# Side-chain replacements in a nanobody against a MerR family regulator

The target is a bacterial transcriptional regulator of the MerR family, or possibly one domain of it. The site is a mostly helical surface on which small and hydrophobic side chains lie among charged ones.

Target sequence: MESHLSIDEASRRTGLTAYTLRYYERIGLLAPVGRAAGGQRRYAASDMAWIEFLLRLRTTRMPIGKMQAFARLRSAGDATVPERRQMLEEHLSDVLAEIEAMRQSAAALQDKIAYYRAFAQSPAAA

Starting nanobody (VHH): QVQLQESGGGLVQAGGSLRLSCAASGSISDVDFVGWYRQAPGKQREFVAISVVSYTLYAGSVKGRFTISRDNAKNTVYLQMNSLEPEDTAVYYCNVRIDGKQYWGQGTQVTVSA

Backbone model:
């Protein structure tokens, strides 16, 4: 039997506040999650896997409106797989370009640090 | 139920332009998804341009040349097609999604001659 999680447990596992989890449901990033007989939210393993994917989109700085569009396409089922794939390909291309730019900036910092180390080790600097 | 009717197709020379229209029988202001798809002979139907929530997506082969838009007051979706190529030859279909259900038009033929 698969365990379902309470909103508090989902919050702890995802690092999202309970407020944010409810907000994601309200704005359509999450489909309405199942409810226990008492009305409290119950998160299935599939809900948790989806939330983890959304966090990767957020971490890679996908705009919220684009995330909403992606979620809406997903809720339409397998017919939109080509659309969703292209959205992710375009997003990944942007992410990879940003990583390369960051790598070049890090290299420039390394060069500057090396310069300062050599300067500090110079006998004239002593 | 929503009925969709495409128009504006026809024969055009490569490099030319066409504007497709899709008239809806009901309001489209609250729909989440409007789009254009196309099907060339012997090929599977593929997306061309979609508008979902506030986001617009174009197939890579048409990006920069095609523009989807809509006029909610007229319940109409448009596809402006510029710099047409023979590979754009297909039947073009309008699609609208409401509450998880899809509605399709009957299609309009676009033929681009070399």
């Amino acid at each position: 039997m698969e365990s379902h999680l309470s909103i508090d447990e989902a919050s702890r596992r995802t690092g999202l506040t309970a407020y944010t989890l409810r907000y994601y449901e309200r704005i359509g990033l999450l489909a309405p999650v199942g409810r226990a007989a008492g009305g409290q939210r119950r998160y299935a393993a599939s809900d948790m896997a989806w939330i983890e994917f959304l966090l990767r989109l957020r971490t890679t700085r996908m705009p919220i409106g684009k995330m909403q569009a992606f979620a809406r396409l997903r809720s339409a089922g397998d017919a939109t797989v080509p659309e969703r794939r292209q959205m992710l390909e375009e997003h990944l291309s942007d992410v990879l370009a940003e990583i390369e730019a960051m790598r070049q900036s890090a290299a420039a910092l390394q060069d500057k640090i090396a310069y300062y180390r050599a300067f500090a080790q110079s006998p004239a600097a002593a | 139920q929503v009925q969709l009717q495409e128009s504006g197709g026809g024969l055009v020379q490569a490099g030319g332009s066409l504007r497709l229209s899709c008239a809806a029988s009901g309001s489209i202001s609250d729909v989440d998804f409007v789009g254009w798809y196309r099907q060339a002979p012997g090929k599977q139907r593929e997306f061309v341009a979609i508008s979902v929530v506030s986001y617009t997506l174009y197939a890579g082969s048409v990006k920069g040349r095609f523009t989807i838009s809509r006029d909610n007051a007229k319940n109409t979706v448009y596809l402006q097609m510029n710099s047409l190529e023979p590979e754009d030859t297909a039947v073009y279909y309008c699609n609208v999604r409401i509450d998880g259900k899809q509605y399709w038009g009957q299609g309009t033929q676009v033929t681009v001659s070399a």

Numbering runs sequentially along each chain and follows no antibody scheme. All structures and changes in binding are computed, and none has been checked by experiment.

Initially, the nanobody's CDR1 meets target R72 and L73, its CDR2 reaches from target K66 to M87, and its CDR3 touches target A76. In the framework, F47 lies against target P82, E83 and Q86, Y37 hydrogen-bonds to target E83, and K63 forms a salt bridge with target E90. Each trial modifies the best design so far, called the template, and is compared with it.

## Trial 1: L57F

L57, in CDR2, rests against target E83, Q86 and M87. Replacing it with phenylalanine is predicted to weaken binding, and the template is retained. The variant has no reliable placement on the target; the rigid ring may be too large for the space leucine fills.

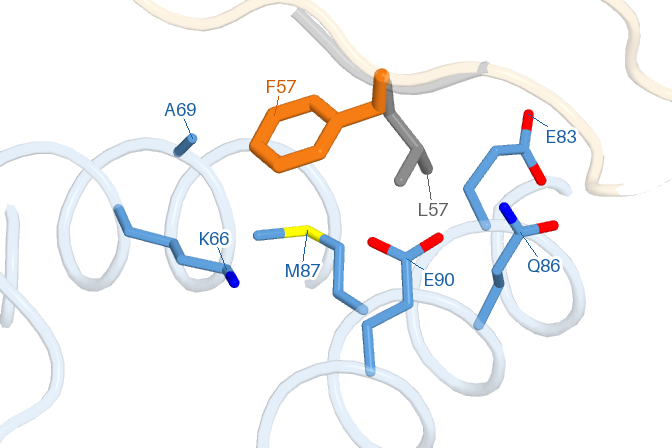
L57F overlaid on the earlier pose near target E83, Q86 and M87, with the old side chain gray, the new one orange and target residues blue. These views use one predicted model apiece and draw its polar contacts as dashes; the text goes by what most predictions agree on, which may be fewer bonds.

## Trial 2: R97Y + I98L

Both replacements lie in CDR3, where R97 touches target A76 and I98 has no lasting contact. The modelled interaction gets stronger, and this variant becomes the template. Y97 lies against target S75 and A76 and hydrogen-bonds to the S75 backbone, while binder F33 gains target T80. L98 remains uninvolved. A ring may cover these small residues better than a flexible, charged chain, although neither replacement is tested alone.

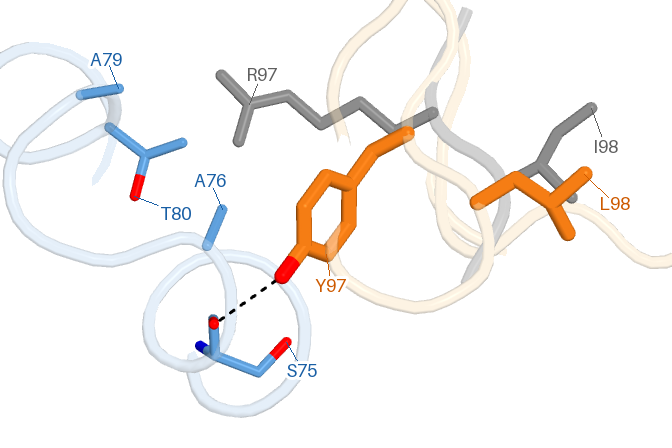
R97Y + I98L beside target S75, A76, A79 and T80.

## Trial 3: L57V + Y97R

L57 now contacts target E83 and M87, and Y97 holds target S75 and A76. With valine and the original arginine in their places, predicted binding weakens greatly, so the template stands. No dependable complex emerges. Valine may fall short of M87, compounding the loss of the tyrosine's contacts.

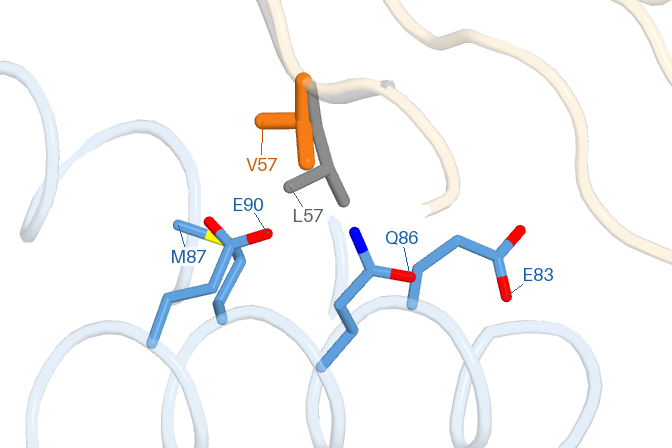
L57V on the earlier pose, near target E83, Q86 and M87.

## Trial 4: F33R + Y55M

F33, in CDR1, covers target L73, A76 and T80. Y55, in CDR2, lies against target K66, A69 and M87 and hydrogen-bonds to K66. The pair is predicted to weaken binding severely and is discarded. The variant's position is uncertain, but arginine would bring charge to a largely nonpolar patch, and methionine lacks tyrosine's ring and hydroxyl.

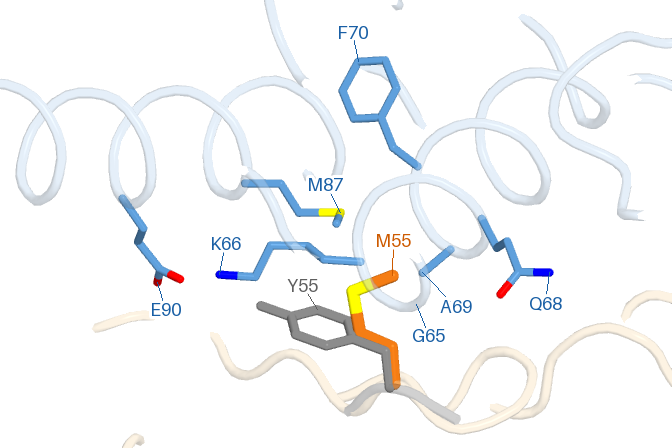
Y55M on the earlier pose, near target K66, A69 and M87.

## Trial 5: D32N + Y58T

D32, in CDR1, forms a salt bridge with target R72, while Y58, in CDR2, bonds through the backbone to target Q86. The modelled interaction becomes much weaker, leaving the template unchanged. No binding mode is well defined. Asparagine keeps aspartate's shape without its charge, which plausibly costs the attraction to R72, though Y58T may also contribute.

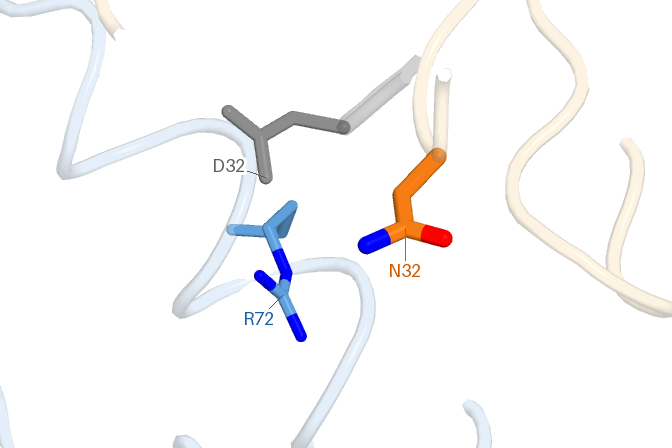
D32N on the earlier pose, beside target R72.

## Trial 6: V34M

V34, in CDR1, does not engage the target consistently. Methionine leaves predicted binding essentially unchanged and is not adopted. M34 also stays out of the interface, which probably explains the tolerance, although binder I50 loses its contact with target E83.

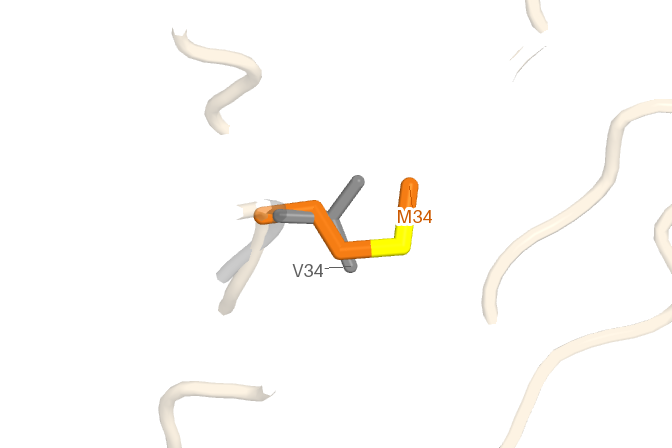
V34M, with no target residue near enough to show.

## Trial 7: S54A + Y58R

In CDR2, S54 grazes target G65 and Y58 makes its backbone hydrogen bond to target Q86. Predicted binding is far weaker with these replacements, and neither is kept. The complex cannot be modelled with assurance, and the old contacts explain little, since a backbone bond needs no particular side chain. The tyrosine may instead support the nanobody's local structure.

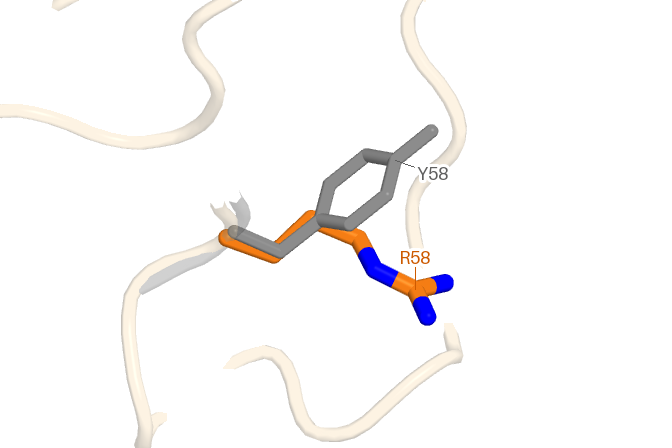
Y58R, with no target residue within drawing distance.

## Trial 8: D32N + Y58N

The salt-bridge partner of target R72 and the residue bonded to target Q86 both become asparagine. The computed interaction weakens sharply, and the template remains. The placement is again unresolved. Lost charge and lost structural support are both possible causes, which this pairing cannot separate.

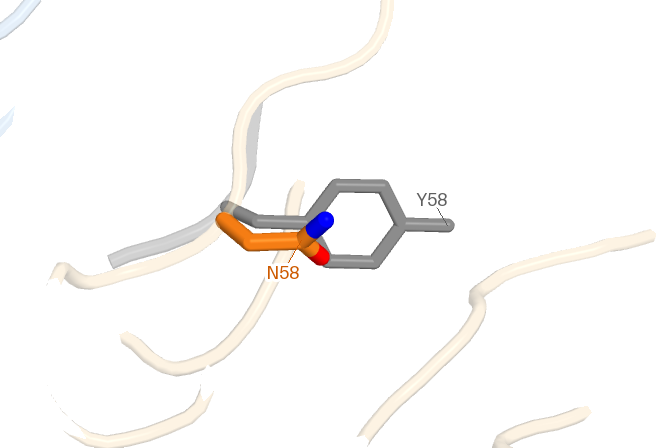
Y58N, with no target residue close enough to appear.

## Trial 9: Y97H + G100K

In CDR3, Y97 contacts target S75 and A76, whereas G100 has no regular partner. Predicted binding stays about level, and the template is kept. H97 only brushes target A76, and K100 target S75. Binder D32 gains a backbone hydrogen bond to target R72, while binder V52 loses target L73. These changes may offset one another, and the tyrosine's hydrogen bond appears dispensable.

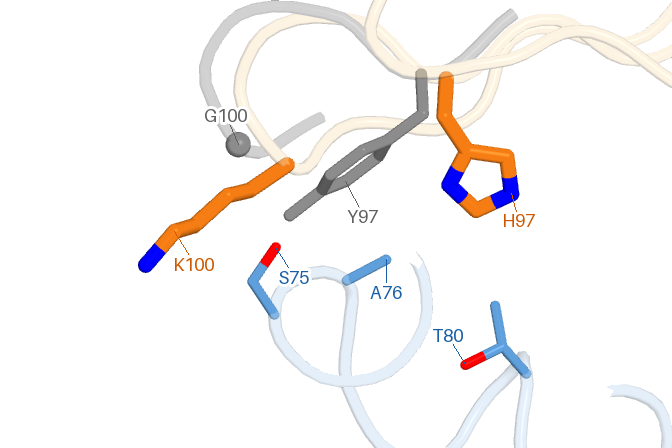
Y97H + G100K near target S75, A76 and T80.

## Trial 10: S54G + T56L

S54 lightly touches target G65, and its CDR2 neighbour T56 has no persistent contact. Together the replacements are predicted to strengthen binding, and both enter the template. Neither new residue holds the target, and binder I50 loses target E83, so contacts do not explain the gain. Glycine permits unusual backbone angles and might ease the CDR2 turn, but its effect is not separated from leucine's.

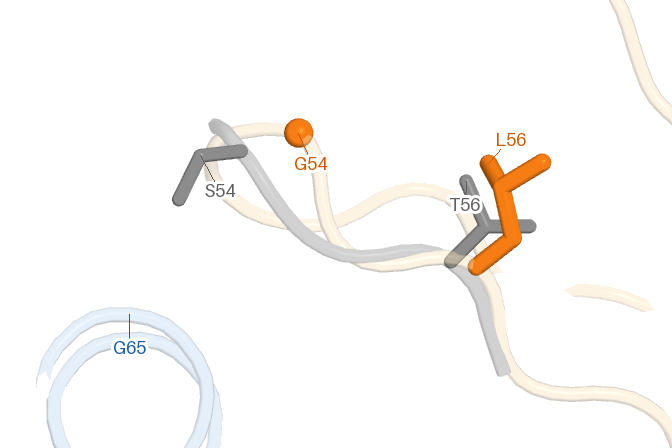
S54G + T56L near target G65.

## Trial 11: Y55K + Y97M

Y55 engages target K66, A69 and M87, while Y97 touches target A76 and bonds to the target S75 backbone. The modelled interaction gets far weaker, and the variant is set aside. It has no trustworthy orientation. Both rings give way to flexible chains, and the new lysine may also be repelled by target K66.

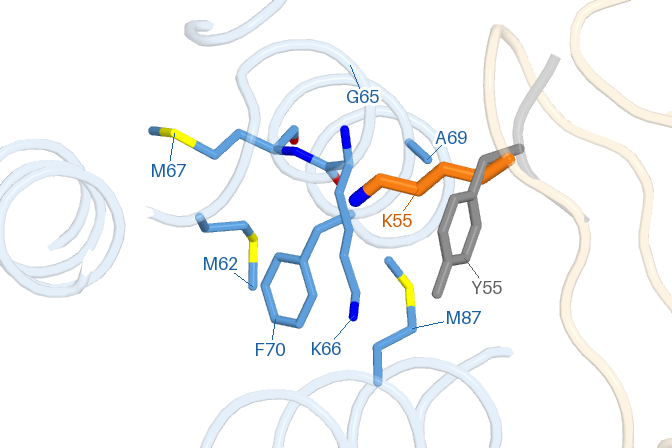
Y55K on the earlier pose, near target K66, A69 and M87.

## Trial 12: A59V

A59, in CDR2, makes only glancing contact with target Q86. Valine has no appreciable effect on predicted binding, so alanine stays. V59 touches Q86 just as lightly, suggesting that extra bulk at this edge finds little to cover.

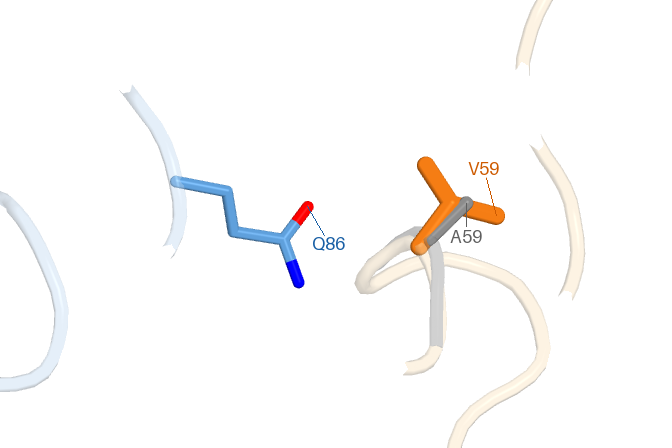
A59V beside target Q86.

## Trial 13: Q102W

Q102, in CDR3, skims target A76 and A79. Tryptophan is predicted to strengthen binding and is carried into the template. W102 settles against target A76 and T80, where its broad ring probably buries surface that glutamine leaves exposed. Binder F33 and Y97 both gain target R72. In exchange, F33 loses target A76, Y97 loses its bond to target S75, and D32 keeps only its salt bridge with R72.

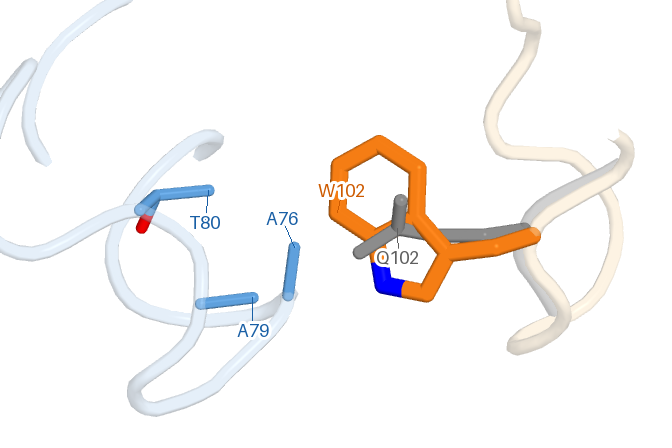
Q102W beside target A76, A79 and T80.

## Trial 14: D32Q + V52H

D32 pairs with target R72, and V52, in CDR2, sits against target A69, R72 and L73. Predicted binding weakens markedly, and the template is preserved. Both new residues hydrogen-bond to R72. H52 also reaches target G65 and Q68, bonding to the G65 backbone, but leaves L73. Binder L57 gains target Q86 and W102 gains L73, while F33 loses R72 and T80, and V53 loses Q68. The new bonds apparently cannot repay the lost salt bridge and disturbed nonpolar fit.

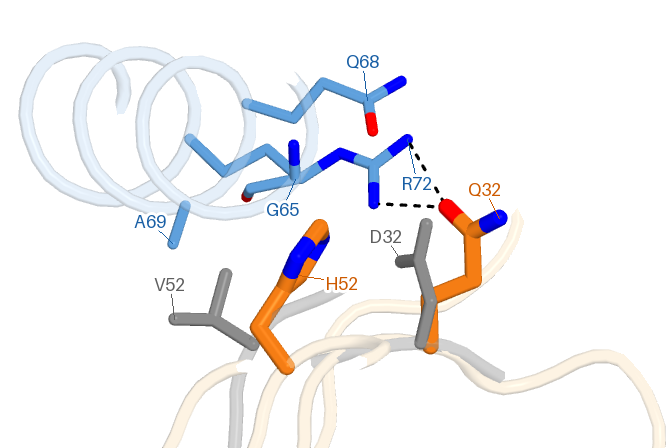
D32Q + V52H near target G65, Q68, A69 and R72, with the old binder overlaid on the new pose.

## Trial 15: F33G + W102K

F33 covers target R72, L73 and T80, and W102 covers target A76 and T80. A large loss of binding is predicted, and both rings are retained. The variant finds no convincing position. Glycine has no side chain and lysine is narrow and charged, so much of this patch is probably left uncovered.

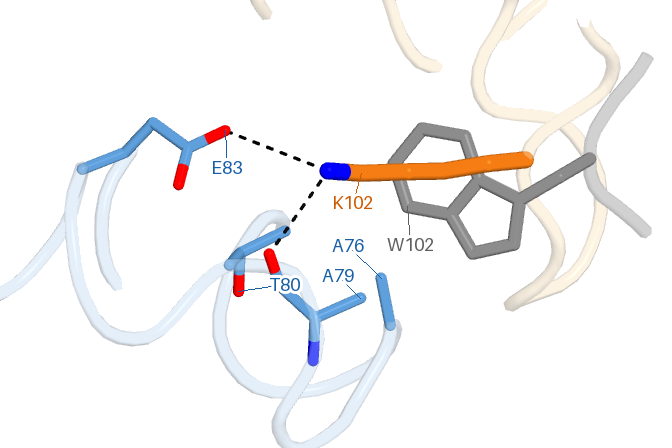
W102K near target A76, A79, T80 and E83.

## Trial 16: V52A + Y97I

V52 contacts target A69, R72 and L73, while Y97 lies against target R72 and A76. The computed interaction is much weaker, and the template carries on. The binding geometry is undetermined. Alanine may leave a gap, and branched isoleucine may be a poor substitute for a flat ring beside arginine.

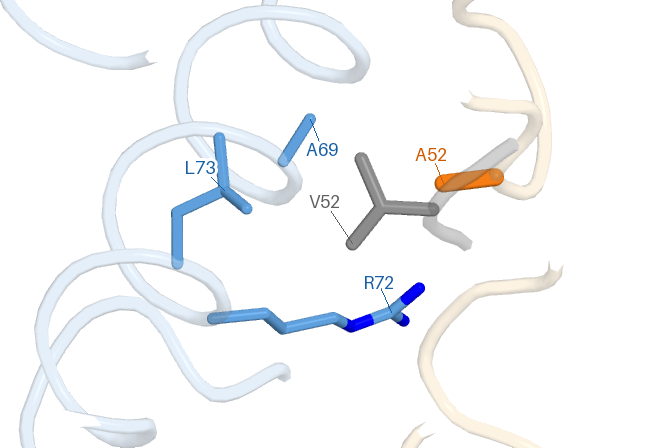
V52A beside target A69, R72 and L73.

## Trial 17: Y55K + Y97T

These replacements remove the tyrosine that meets target K66, A69 and M87 and the one that meets target R72 and A76. They are predicted to weaken binding substantially and are not taken forward. No clear arrangement results. As in trial 11, repulsion from K66 and reduced ring coverage are plausible but inseparable causes.

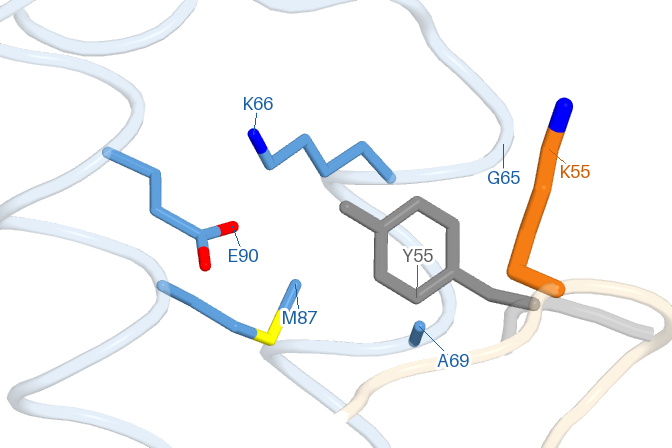
Y55K on the earlier pose, near target K66, A69, M87 and E90.

## Trial 18: V52E + L57K

V52 faces target A69, R72 and L73, and L57 faces target E83 and M87. With charges at both positions, the modelled interaction gets far weaker and the template holds. The complex is poorly defined. Although each charge could meet an opposite one, burying them beside L73 and M87 probably costs more than pairing returns.

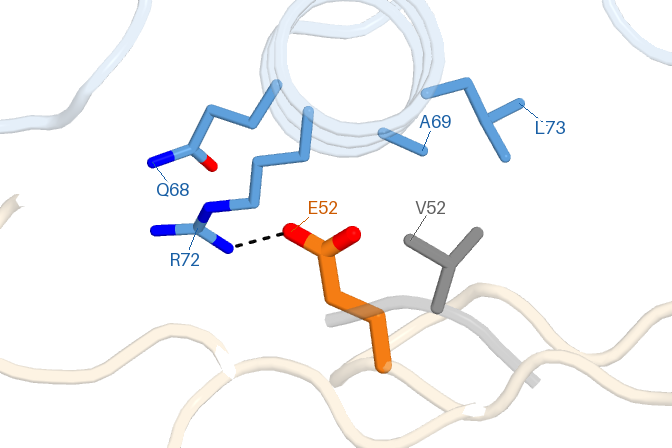
V52E near target Q68, A69, R72 and L73.

## Trial 19: V52I + W102A

V52 touches target A69, R72 and L73, and W102 rests on target A76 and T80. Predicted binding falls steeply, so the template is unaltered. I52 keeps valine's partners, whereas A102 disengages. Binder F33 trades target R72 for A76, V53 loses target Q68, and Y55 loses its bond to target K66. Removing the tryptophan is a likely cause, though the larger isoleucine may also displace CDR2.

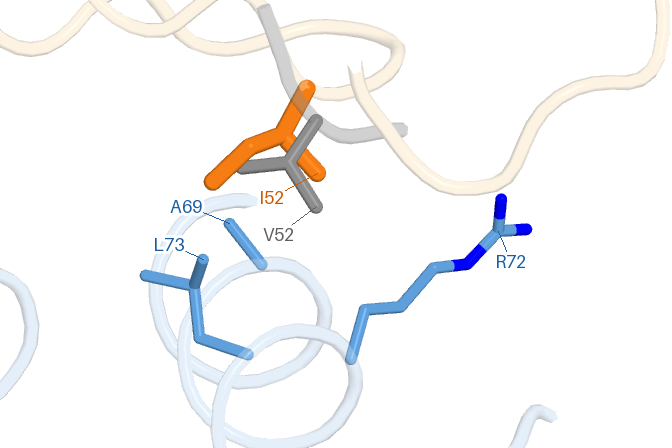
V52I beside target A69, R72 and L73.

## The resulting design and what the target favors

The best design is that of trial 13, carrying S54G + T56L + R97Y + I98L + Q102W. It is predicted to bind far more strongly than the starting nanobody, with moderate confidence in the modelled interface.

Final sequence: QVQLQESGGGLVQAGGSLRLSCAASGSISDVDFVGWYRQAPGKQREFVAISVVGYLLYAGSVKGRFTISRDNAKNTVYLQMNSLEPEDTAVYYCNVYLDGKWYWGQGTQVTVSA

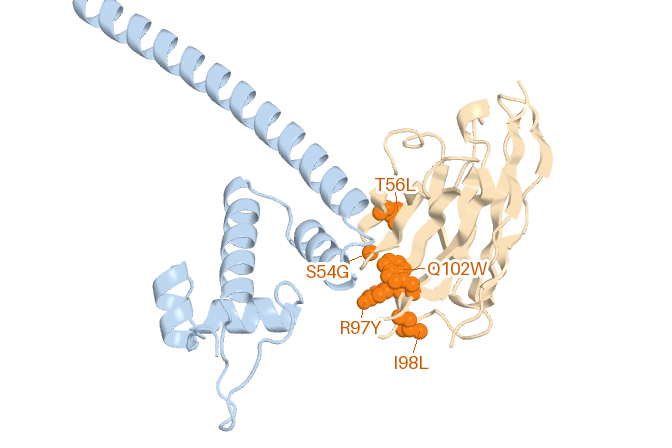
The final complex, with the target pale blue, the binder pale orange and side chains that differ from the start as orange spheres.

The predictions favor aromatic side chains at binder positions 33, 97 and 102, covering target R72, L73, A76 and T80. Tryptophan at 102 has the clearest support, as the only gain from a single replacement. They also favor aspartate at 32 opposite target R72, compact valine at 52 over target A69 and L73, tyrosine at 55 beside target K66, and leucine at 57 against target M87. Tyrosine at 58 and the G54 and L56 pair may help indirectly. Binder V53, Y37, F47 and K63 maintain contacts throughout the successive templates but are never varied, while 34 and 59 tolerate the replacements tried without benefit.

The predictions argue against neutralizing D32, placing phenylalanine at 57, exchanging the interface rings for small or flexible side chains, and introducing charge at 33, 52, 55 or 57. Most of this evidence comes from paired replacements, so it describes the preferred surface more securely than the contribution of any one residue.